The target is the AroM protein from Bacillales.

Target sequence: MKKIALVTIGQSPRVDMTPEMRPFLGADVEFVEAGALDSLSTEQIKALAPDPDEQTYVSRLRNGDSAKLSKQKLLPHLQAELQKVEKHVSSSIIVCTGHFPTIQHEKPLLFPDKILCHFVQAVIGDGTLGAIVPLEEQIQQLAGKWGELPLVSEAATPYASSDIEGAAAALKQQGATLLVLDCMGYTNAHKQRAQAATGLPVILARSAVARAAAELA

Starting binder: MTIEEKFEMAKRFFEARGFDVSLEIYDEEDGTPEDMKLTLRDRKYGDDYALYPSDDFFNTEEQFLAFLEGALEQALYELRQRRARRRRQ

Folding the sequences together gives this model.
Amino acid sequence: MKKIALVTIGQSPRVDMTPEMRPFLGADVEFVEAGALDSLSTEQIKALAPDPDEQTYVSRLRNGDSAKLSKQKLLPHLQAELQKVEKHVSSSIIVCTGHFPTIQHEKPLLFPDKILCHFVQAVIGDGTLGAIVPLEEQIQQLAGKWGELPLVSEAATPYASSDIEGAAAALKQQGATLLVLDCMGYTNAHKQRAQAATGLPVILARSAVARAAAELA
Amino acid sequence: MTIEEKFEMAKRFFEARGFDVSLEIYDEEDGTPEDMKLTLRDRKYGDDYALYPSDDFFNTEEQFLAFLEGALEQALYELRQRRARRRRQ
Repeated sequence: MKKIALVTIGQSPRVDMTPEMRPFLGADVEFVEAGALDSLSTEQIKALAPDPDEQTYVSRLRNGDSAKLSKQKLLPHLQAELQKVEKHVSSSIIVCTGHFPTIQHEKPLLFPDKILCHFVQAVIGDGTLGAIVPLEEQIQQLAGKWGELPLVSEAATPYASSDIEGAAAALKQQGATLLVLDCMGYTNAHKQRAQAATGLPVILARSAVARAAAELA
Repeated sequence: MTIEEKFEMAKRFFEARGFDVSLEIYDEEDGTPEDMKLTLRDRKYGDDYALYPSDDFFNTEEQFLAFLEGALEQALYELRQRRARRRRQ
């Protein structure tokens, strides 16, 4: 039996996510889950709120609510949880499409942002990328992750009712030829709704990452 | 490594690469260990970038150097994005 760690920036387990990833990995894979917030009190989690010069991430909490977290304050906790879990698995996945160059690891580590960026670059040609991101403030924070690609962006949260169809349609009207749902929180249903509304190809972070992990396993 | 050793190593590393580094040490009132915040100041543009090195996990020189190398990549990436946003405004 092969073990793969899922290391979320929020709280584990991600029961909302693992059922959609499992079909790509097969029955002989076991997830070992860890979360950067797992060992933190409510007060300690509040202390991770972003200061003005800090990049904001959003993650789902166990109670179903979402929290805004500073990337910089979160990183030590993410590092700690990865180090605890990676010795028990053959490879690990960071459950976040953010950029994490400070993270140290001794076993293979899958970075969703790199997987998505390289996949987009491989297929977009002369087109324009349309990114859907969880929060309006992330549009500017995340724009540069795609390099010099022509980019249009809209916000629609994956963690509550939101108008994914409207966001996707707006991106198409702005000239997008390929859509990406740029968060591990978006579901297969979100992808299907965006496809139906636009007729465009749509990349879903959780499935793209799961397929890459299956190829590596 | 002590906090002082980490700060001095970070100063040498970042000052050679176009940043000034300052240190803030603070206690958590709930009894957790002391934390350190490093602020990188980009000499060319004057922008600040915060780092929060963990004492528990970057305790050898090799580990801390790897952290500094990743932190430089992160800081340069993020600060370029801030400048690009200002130019579009």

All structures and binding outcomes here are computed predictions, not measurements.

## Variant 1: Q74D

My read on Q74D, in the binder's second helix, is a large predicted gain in affinity. The glutamine rests against target P101. Aspartate keeps that contact and adds a salt bridge to target K71 and a hydrogen bond to target Q72. A short, negatively charged side chain appears well matched to this lysine and its polar neighbour. The variant becomes the template, the design on which further mutations are made.

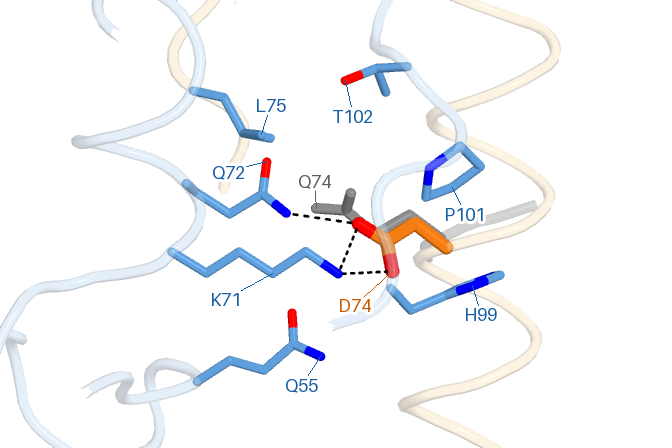
Q74D with target K71, Q72 and P101, showing the old side chain in gray, the new one in orange and target residues in blue. Only one of the repeated predictions is pictured each time, with dashes for its possible hydrogen bonds; the text counts only contacts that most of the models share.

## Variant 2: Q81M

Benchmarked against the template, Q81M ranks lower for predicted binding. This helix 2 glutamine has no stable partner, whereas methionine lies against target L142, G144 and K145. Binder R88 also reaches target A143, but binder F58 leaves target Q79. The added contacts may not repay the disturbance elsewhere, and Q81 stays.

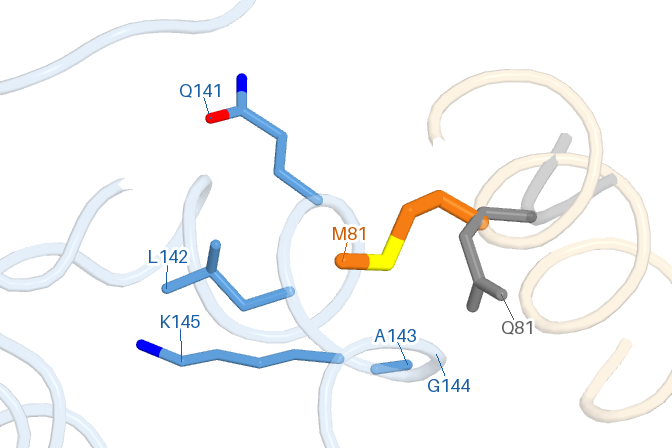
Q81M with target L142, G144 and K145.

## Variant 3: D30P

The calculations indicate that D30P is neutral toward complex formation. Neither residue makes lasting contact with the target from this binder loop, which may be why removing the charge and stiffening the backbone matter little. The template is unchanged.

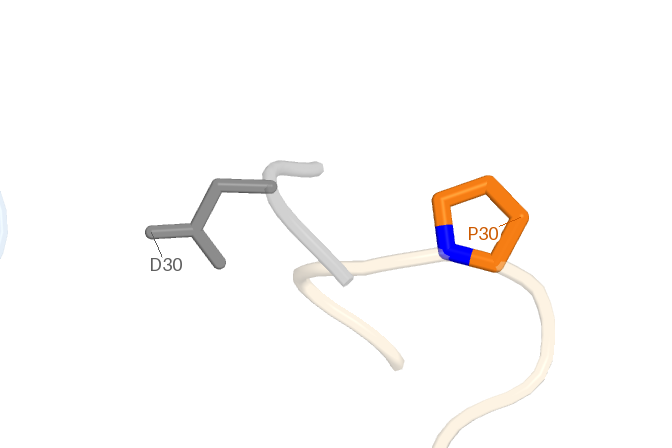
D30P, with the old binder overlaid on the new pose and no target residue near enough to draw.

## Variant 4: L51Y

For L51Y, in strand 3, the prediction is a loss in affinity. Leucine only grazes target Q72, while tyrosine settles against it. Binder Y49, however, loses its hydrogen bond and packing with that glutamine, and binder F58 loses target Q79. The larger ring seems to displace a useful neighbour, and new contacts from binder Q81 to target L142 and K145 do not compensate. L51 is retained.

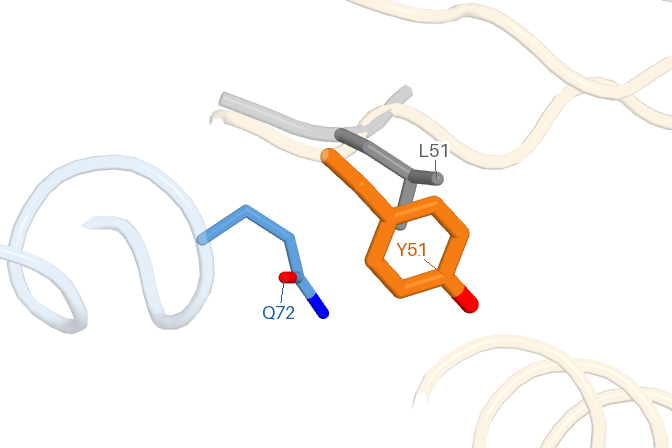
L51Y beside target Q72.

## Variant 5: F57L

Compared with the template, F57L ranks higher for predicted binding. From its loop, phenylalanine covers Q79, A80 and Q83 on a target helix. Leucine sits against target P76 and Q79 instead. A smaller, branched hydrophobic group may fit this helical surface more comfortably than a flat ring. F57L joins Q74D in the template.

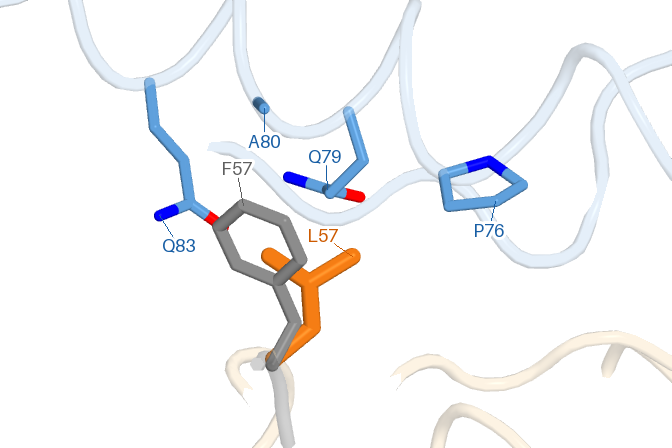
F57L with target P76, Q79, A80 and Q83.

## Variant 6: Y52H

Y52H is calculated to disfavor complex formation. Both rings lie against target Q72 and K73 from a binder loop, so the contacts do not explain the loss. Tyrosine may simply cover these long side chains better, and the template keeps it.

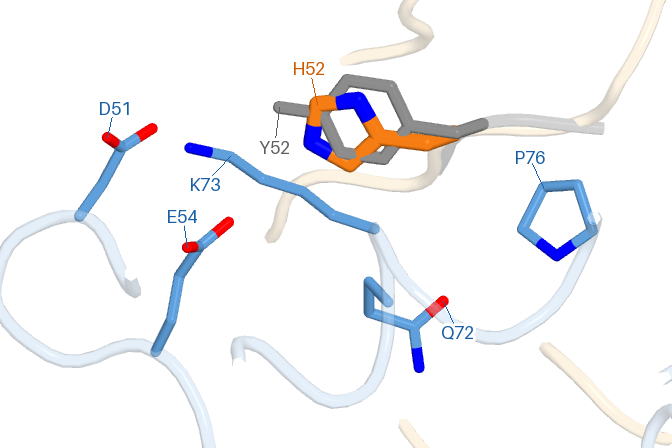
Y52H with target E54, Q72 and K73.

## Variant 7: A66R

I expect no real difference in affinity from A66R. The helix 2 alanine hardly reaches target Q104, while arginine leans on it and forms a hydrogen bond. The cost of ordering a long, well-solvated side chain may cancel that benefit. The mutation is not carried forward.

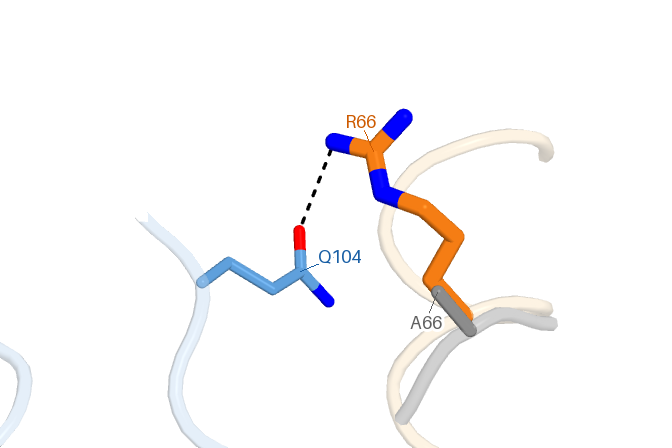
A66R beside target Q104.

## Variant 8: R82F

Against the template, R82F ranks lower in modelled binding. The helix 2 arginine touches target D53 and hydrogen bonds to its backbone. Phenylalanine cannot make that bond and finds no steady partner, suggesting that this acidic loop prefers a polar, positive group. Binder S54 and Y77 gain contacts with target P76 and H99, respectively, without rescuing the variant. R82 stays.

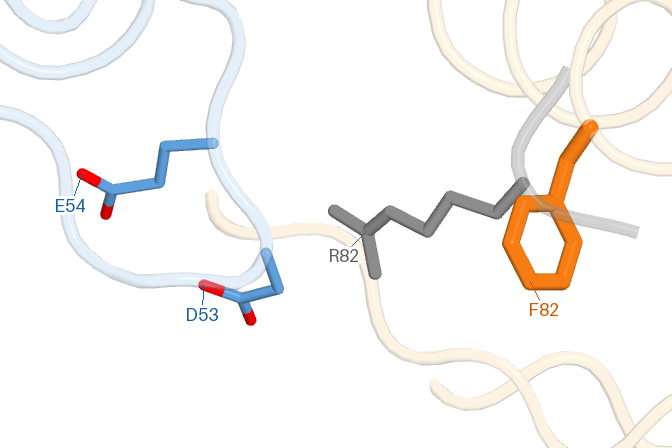
R82F with target D53 and E54.

## Variant 9: E34F

The calculations indicate that E34F favors complex formation. The loop glutamate has no settled contact, whereas phenylalanine lies against target K73, whose hydrocarbon stem can support a ring. Nearby, the backbone of binder G31 hydrogen bonds to target Q44, and binder P33 meets target Q44 and A47. The gain plausibly comes from seating this whole loop on the target. The template now carries Q74D, F57L and E34F.

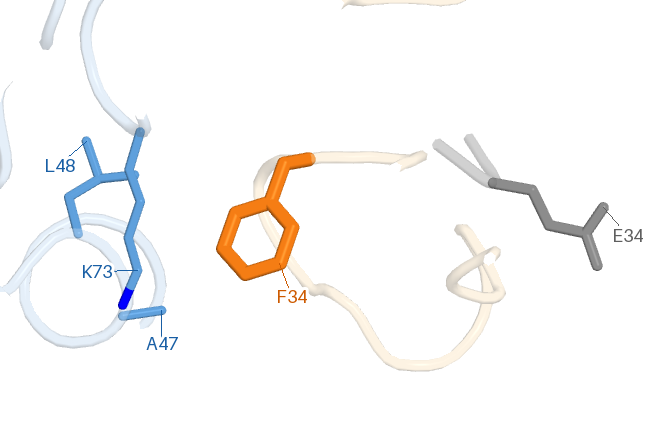
E34F with target A47, L48 and K73, the old binder overlaid on the new pose.

## Variant 10: Y77N

My read on Y77N is no real change in predicted affinity. The helix 2 tyrosine rests on target G144 and hydrogen bonds to the backbone of target Q141, G144 and K145. Asparagine loses all of this, and the bond from binder G31 to target Q44 also goes. The contacts do not explain this tolerance. The template keeps Y77.

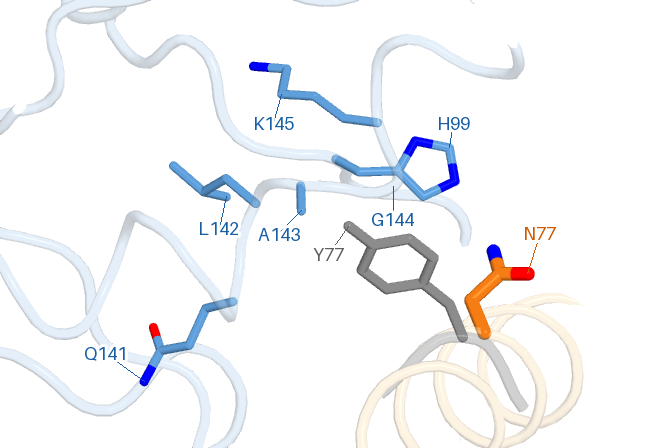
Y77N with target Q141, G144 and K145.

## Variant 11: E73D

E73D ranks about level with the template for predicted binding. The shorter acid, in helix 2, still touches target P101 but loses the hydrogen bond to target H99. Binder Y49 gains a hydrogen bond to target Q55 as binder G31 loses its own to target Q44. These exchanges may roughly balance, and E73 remains.

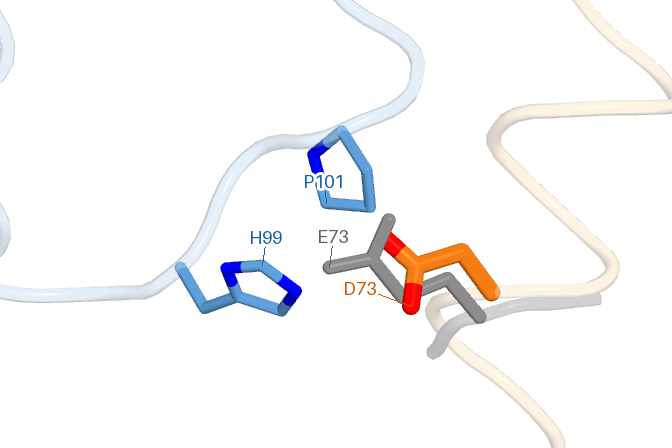
E73D with target H99 and P101.

## Variant 12: E78Q

E78Q is computed to be neutral toward complex formation. Both helix 2 side chains contact target Q55, and the amide adds a hydrogen bond. Binder K37 gains a salt bridge to target D51, and binder A50 and Y52 meet target E54. In return, hydrogen bonds disappear between binder G31 and target Q44, and from binder Y49 and D74 to target Q72. This looks like an even trade, and it is not adopted.

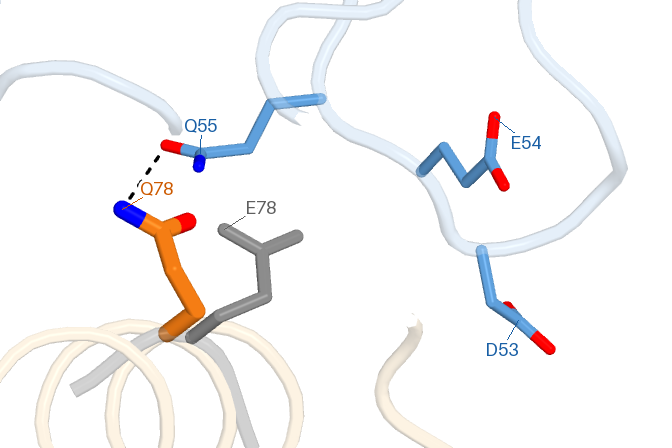
E78Q with target D53, E54 and Q55.

## Variant 13: A66R

On the template that now includes E34F, A66R again makes no real difference to expected affinity. Arginine contacts target Q104 more fully than alanine, this time without a hydrogen bond. Binder L57 loses target A80, and binder Y77 loses its bond to the target G144 backbone. Extra reach here seems to offer little, so A66 stays.

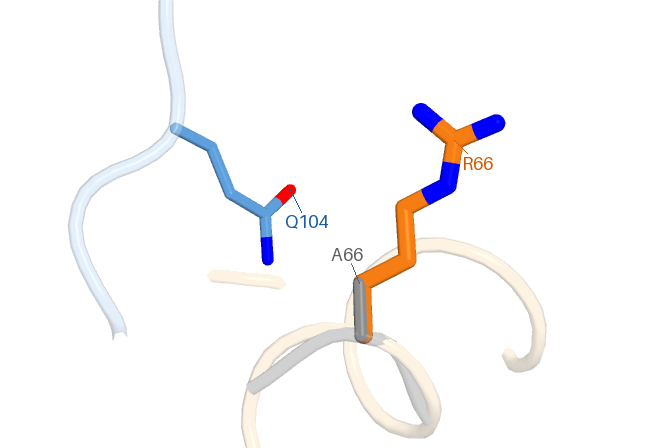
A66R next to target Q104.

## Variant 14: F67Y

Benchmarked against the template, F67Y ranks about equally for predicted binding. Either ring sits on target T102 from helix 2, and the hydroxyl finds no target partner. Binder R88 gains a hydrogen bond to target Q140, while binder G31 and L57 lose their links to target Q44 and A80. The shared ring is probably what counts, and F67 is kept.

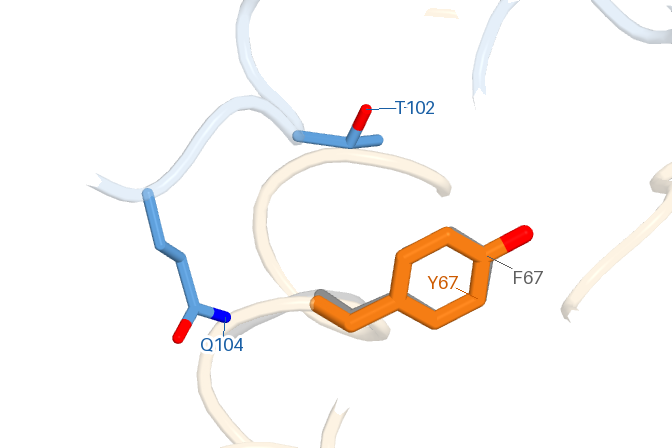
F67Y with target T102 and Q104.

## Variant 15: A50S

In the calculations, A50S neither favors nor disfavors the complex. The strand 3 alanine brushes target E54 and Q72, and serine contacts that glutamate more firmly. Binder K37 pairs with target D51 and binder Y52 meets target E54, but binder D74 loses its hydrogen bond to target Q72. The polar contacts appear to rearrange without net benefit. The template stands.

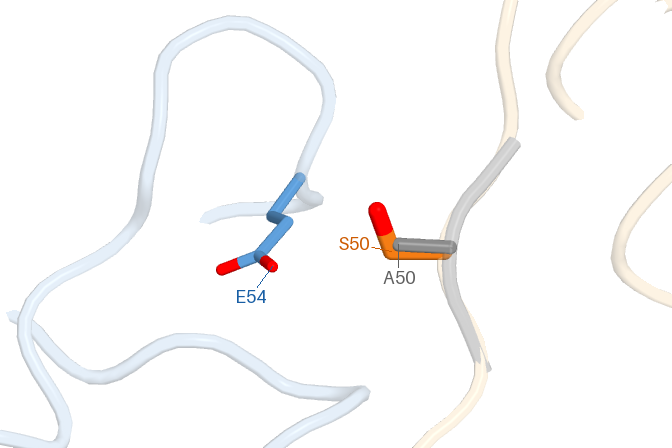
A50S beside target E54.

## Variant 16: G70D

I read G70D as a predicted loss in affinity. The helix 2 glycine skims target P101 and T102, while aspartate presses on target T102 and hydrogen bonds to target Q104. The binder loop at T32 and P33 shifts its contacts, and binder G31 and Y49 lose hydrogen bonds to target Q44 and Q72. A charged side chain at such a close approach may nudge the binder out of position. G70 is retained.

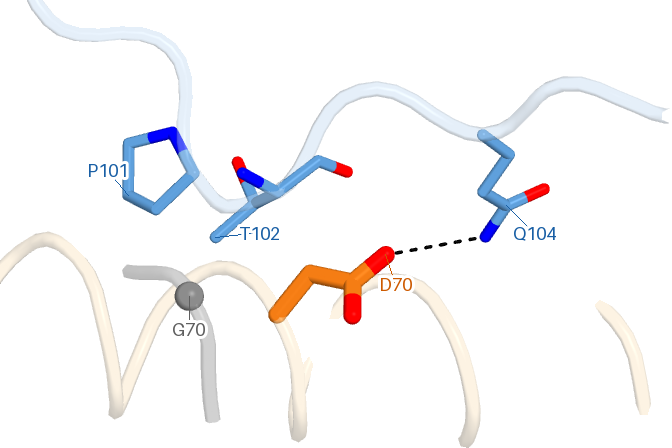
G70D with target P101, T102 and Q104.

## Variant 17: A71K

A71K ranks below the template for modelled binding. The helix 2 alanine lightly touches target T102, and lysine only grazes target L75, forming no salt bridge. Contacts elsewhere shift just as they do with G70D. An unpaired charge and added bulk probably fit poorly here, so A71 stays.

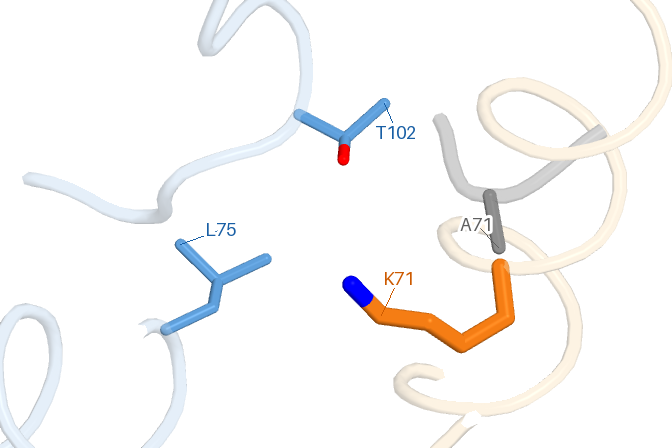
A71K with target L75 and T102.

## Variant 18: F67T

The calculations indicate that F67T disfavors complex formation. Threonine exchanges the ring's contact with target T102 for a hydrogen bond to target Q104. Binder Y49 leaves target Q72 and binder G31 loses its bond to target Q44, although new contacts form with target L40 and D51. Since tyrosine is tolerated, this position seems to need a ring's bulk. The mutation is dropped.

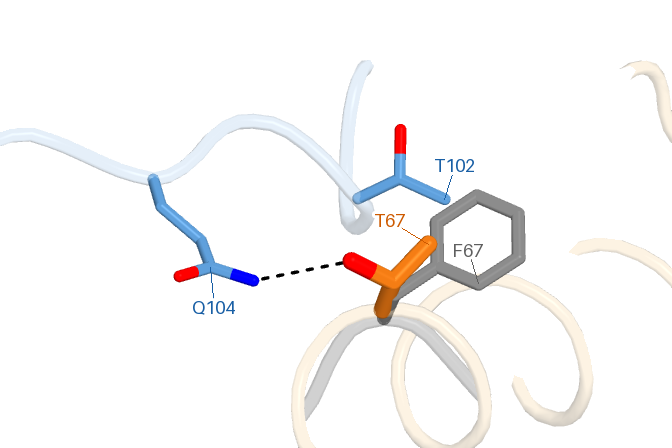
F67T with target T102 and Q104.

## The best design

The best design combines Q74D, F57L and E34F. It ranks far above the start for predicted binding, and its interface is modelled with confidence.

Final binder: MTIEEKFEMAKRFFEARGFDVSLEIYDEEDGTPFDMKLTLRDRKYGDDYALYPSDDLFNTEEQFLAFLEGALEDALYELRQRRARRRRQ

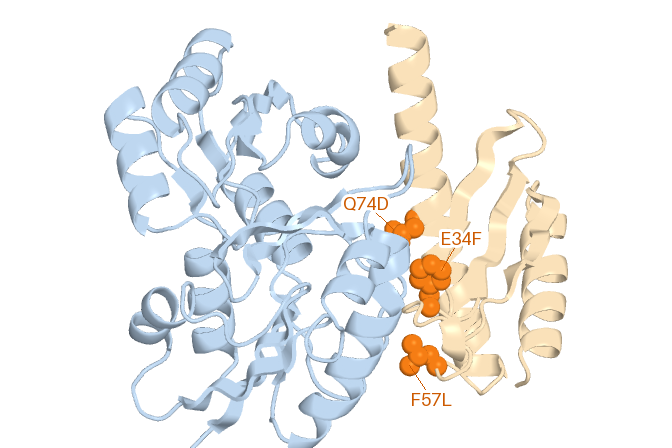
The final complex, with the target in pale blue, the binder in pale orange and the Q74D, F57L and E34F side chains as orange spheres.

## What this target wants

The predictions most strongly favor a short acid at binder position 74, facing target K71, Q72 and P101. Along the same target helix, they favor phenylalanine at binder position 34 against target K73, and leucine over phenylalanine at 57 against target P76, Q79 and A80. They also support keeping binder Y52 on target Q72 and K73, an aromatic ring at binder 67 on target T102, and binder R82 at the backbone of target D53.

The predictions disfavor larger, charged residues at binder positions 70 and 71, tyrosine at 51 and methionine at 81. The mutations tried at binder positions 30, 50, 66, 73, 77 and 78 are tolerated but bring no gain. A new contact or hydrogen bond alone does not ensure better predicted binding, so weigh each against what the rest of the interface gives up.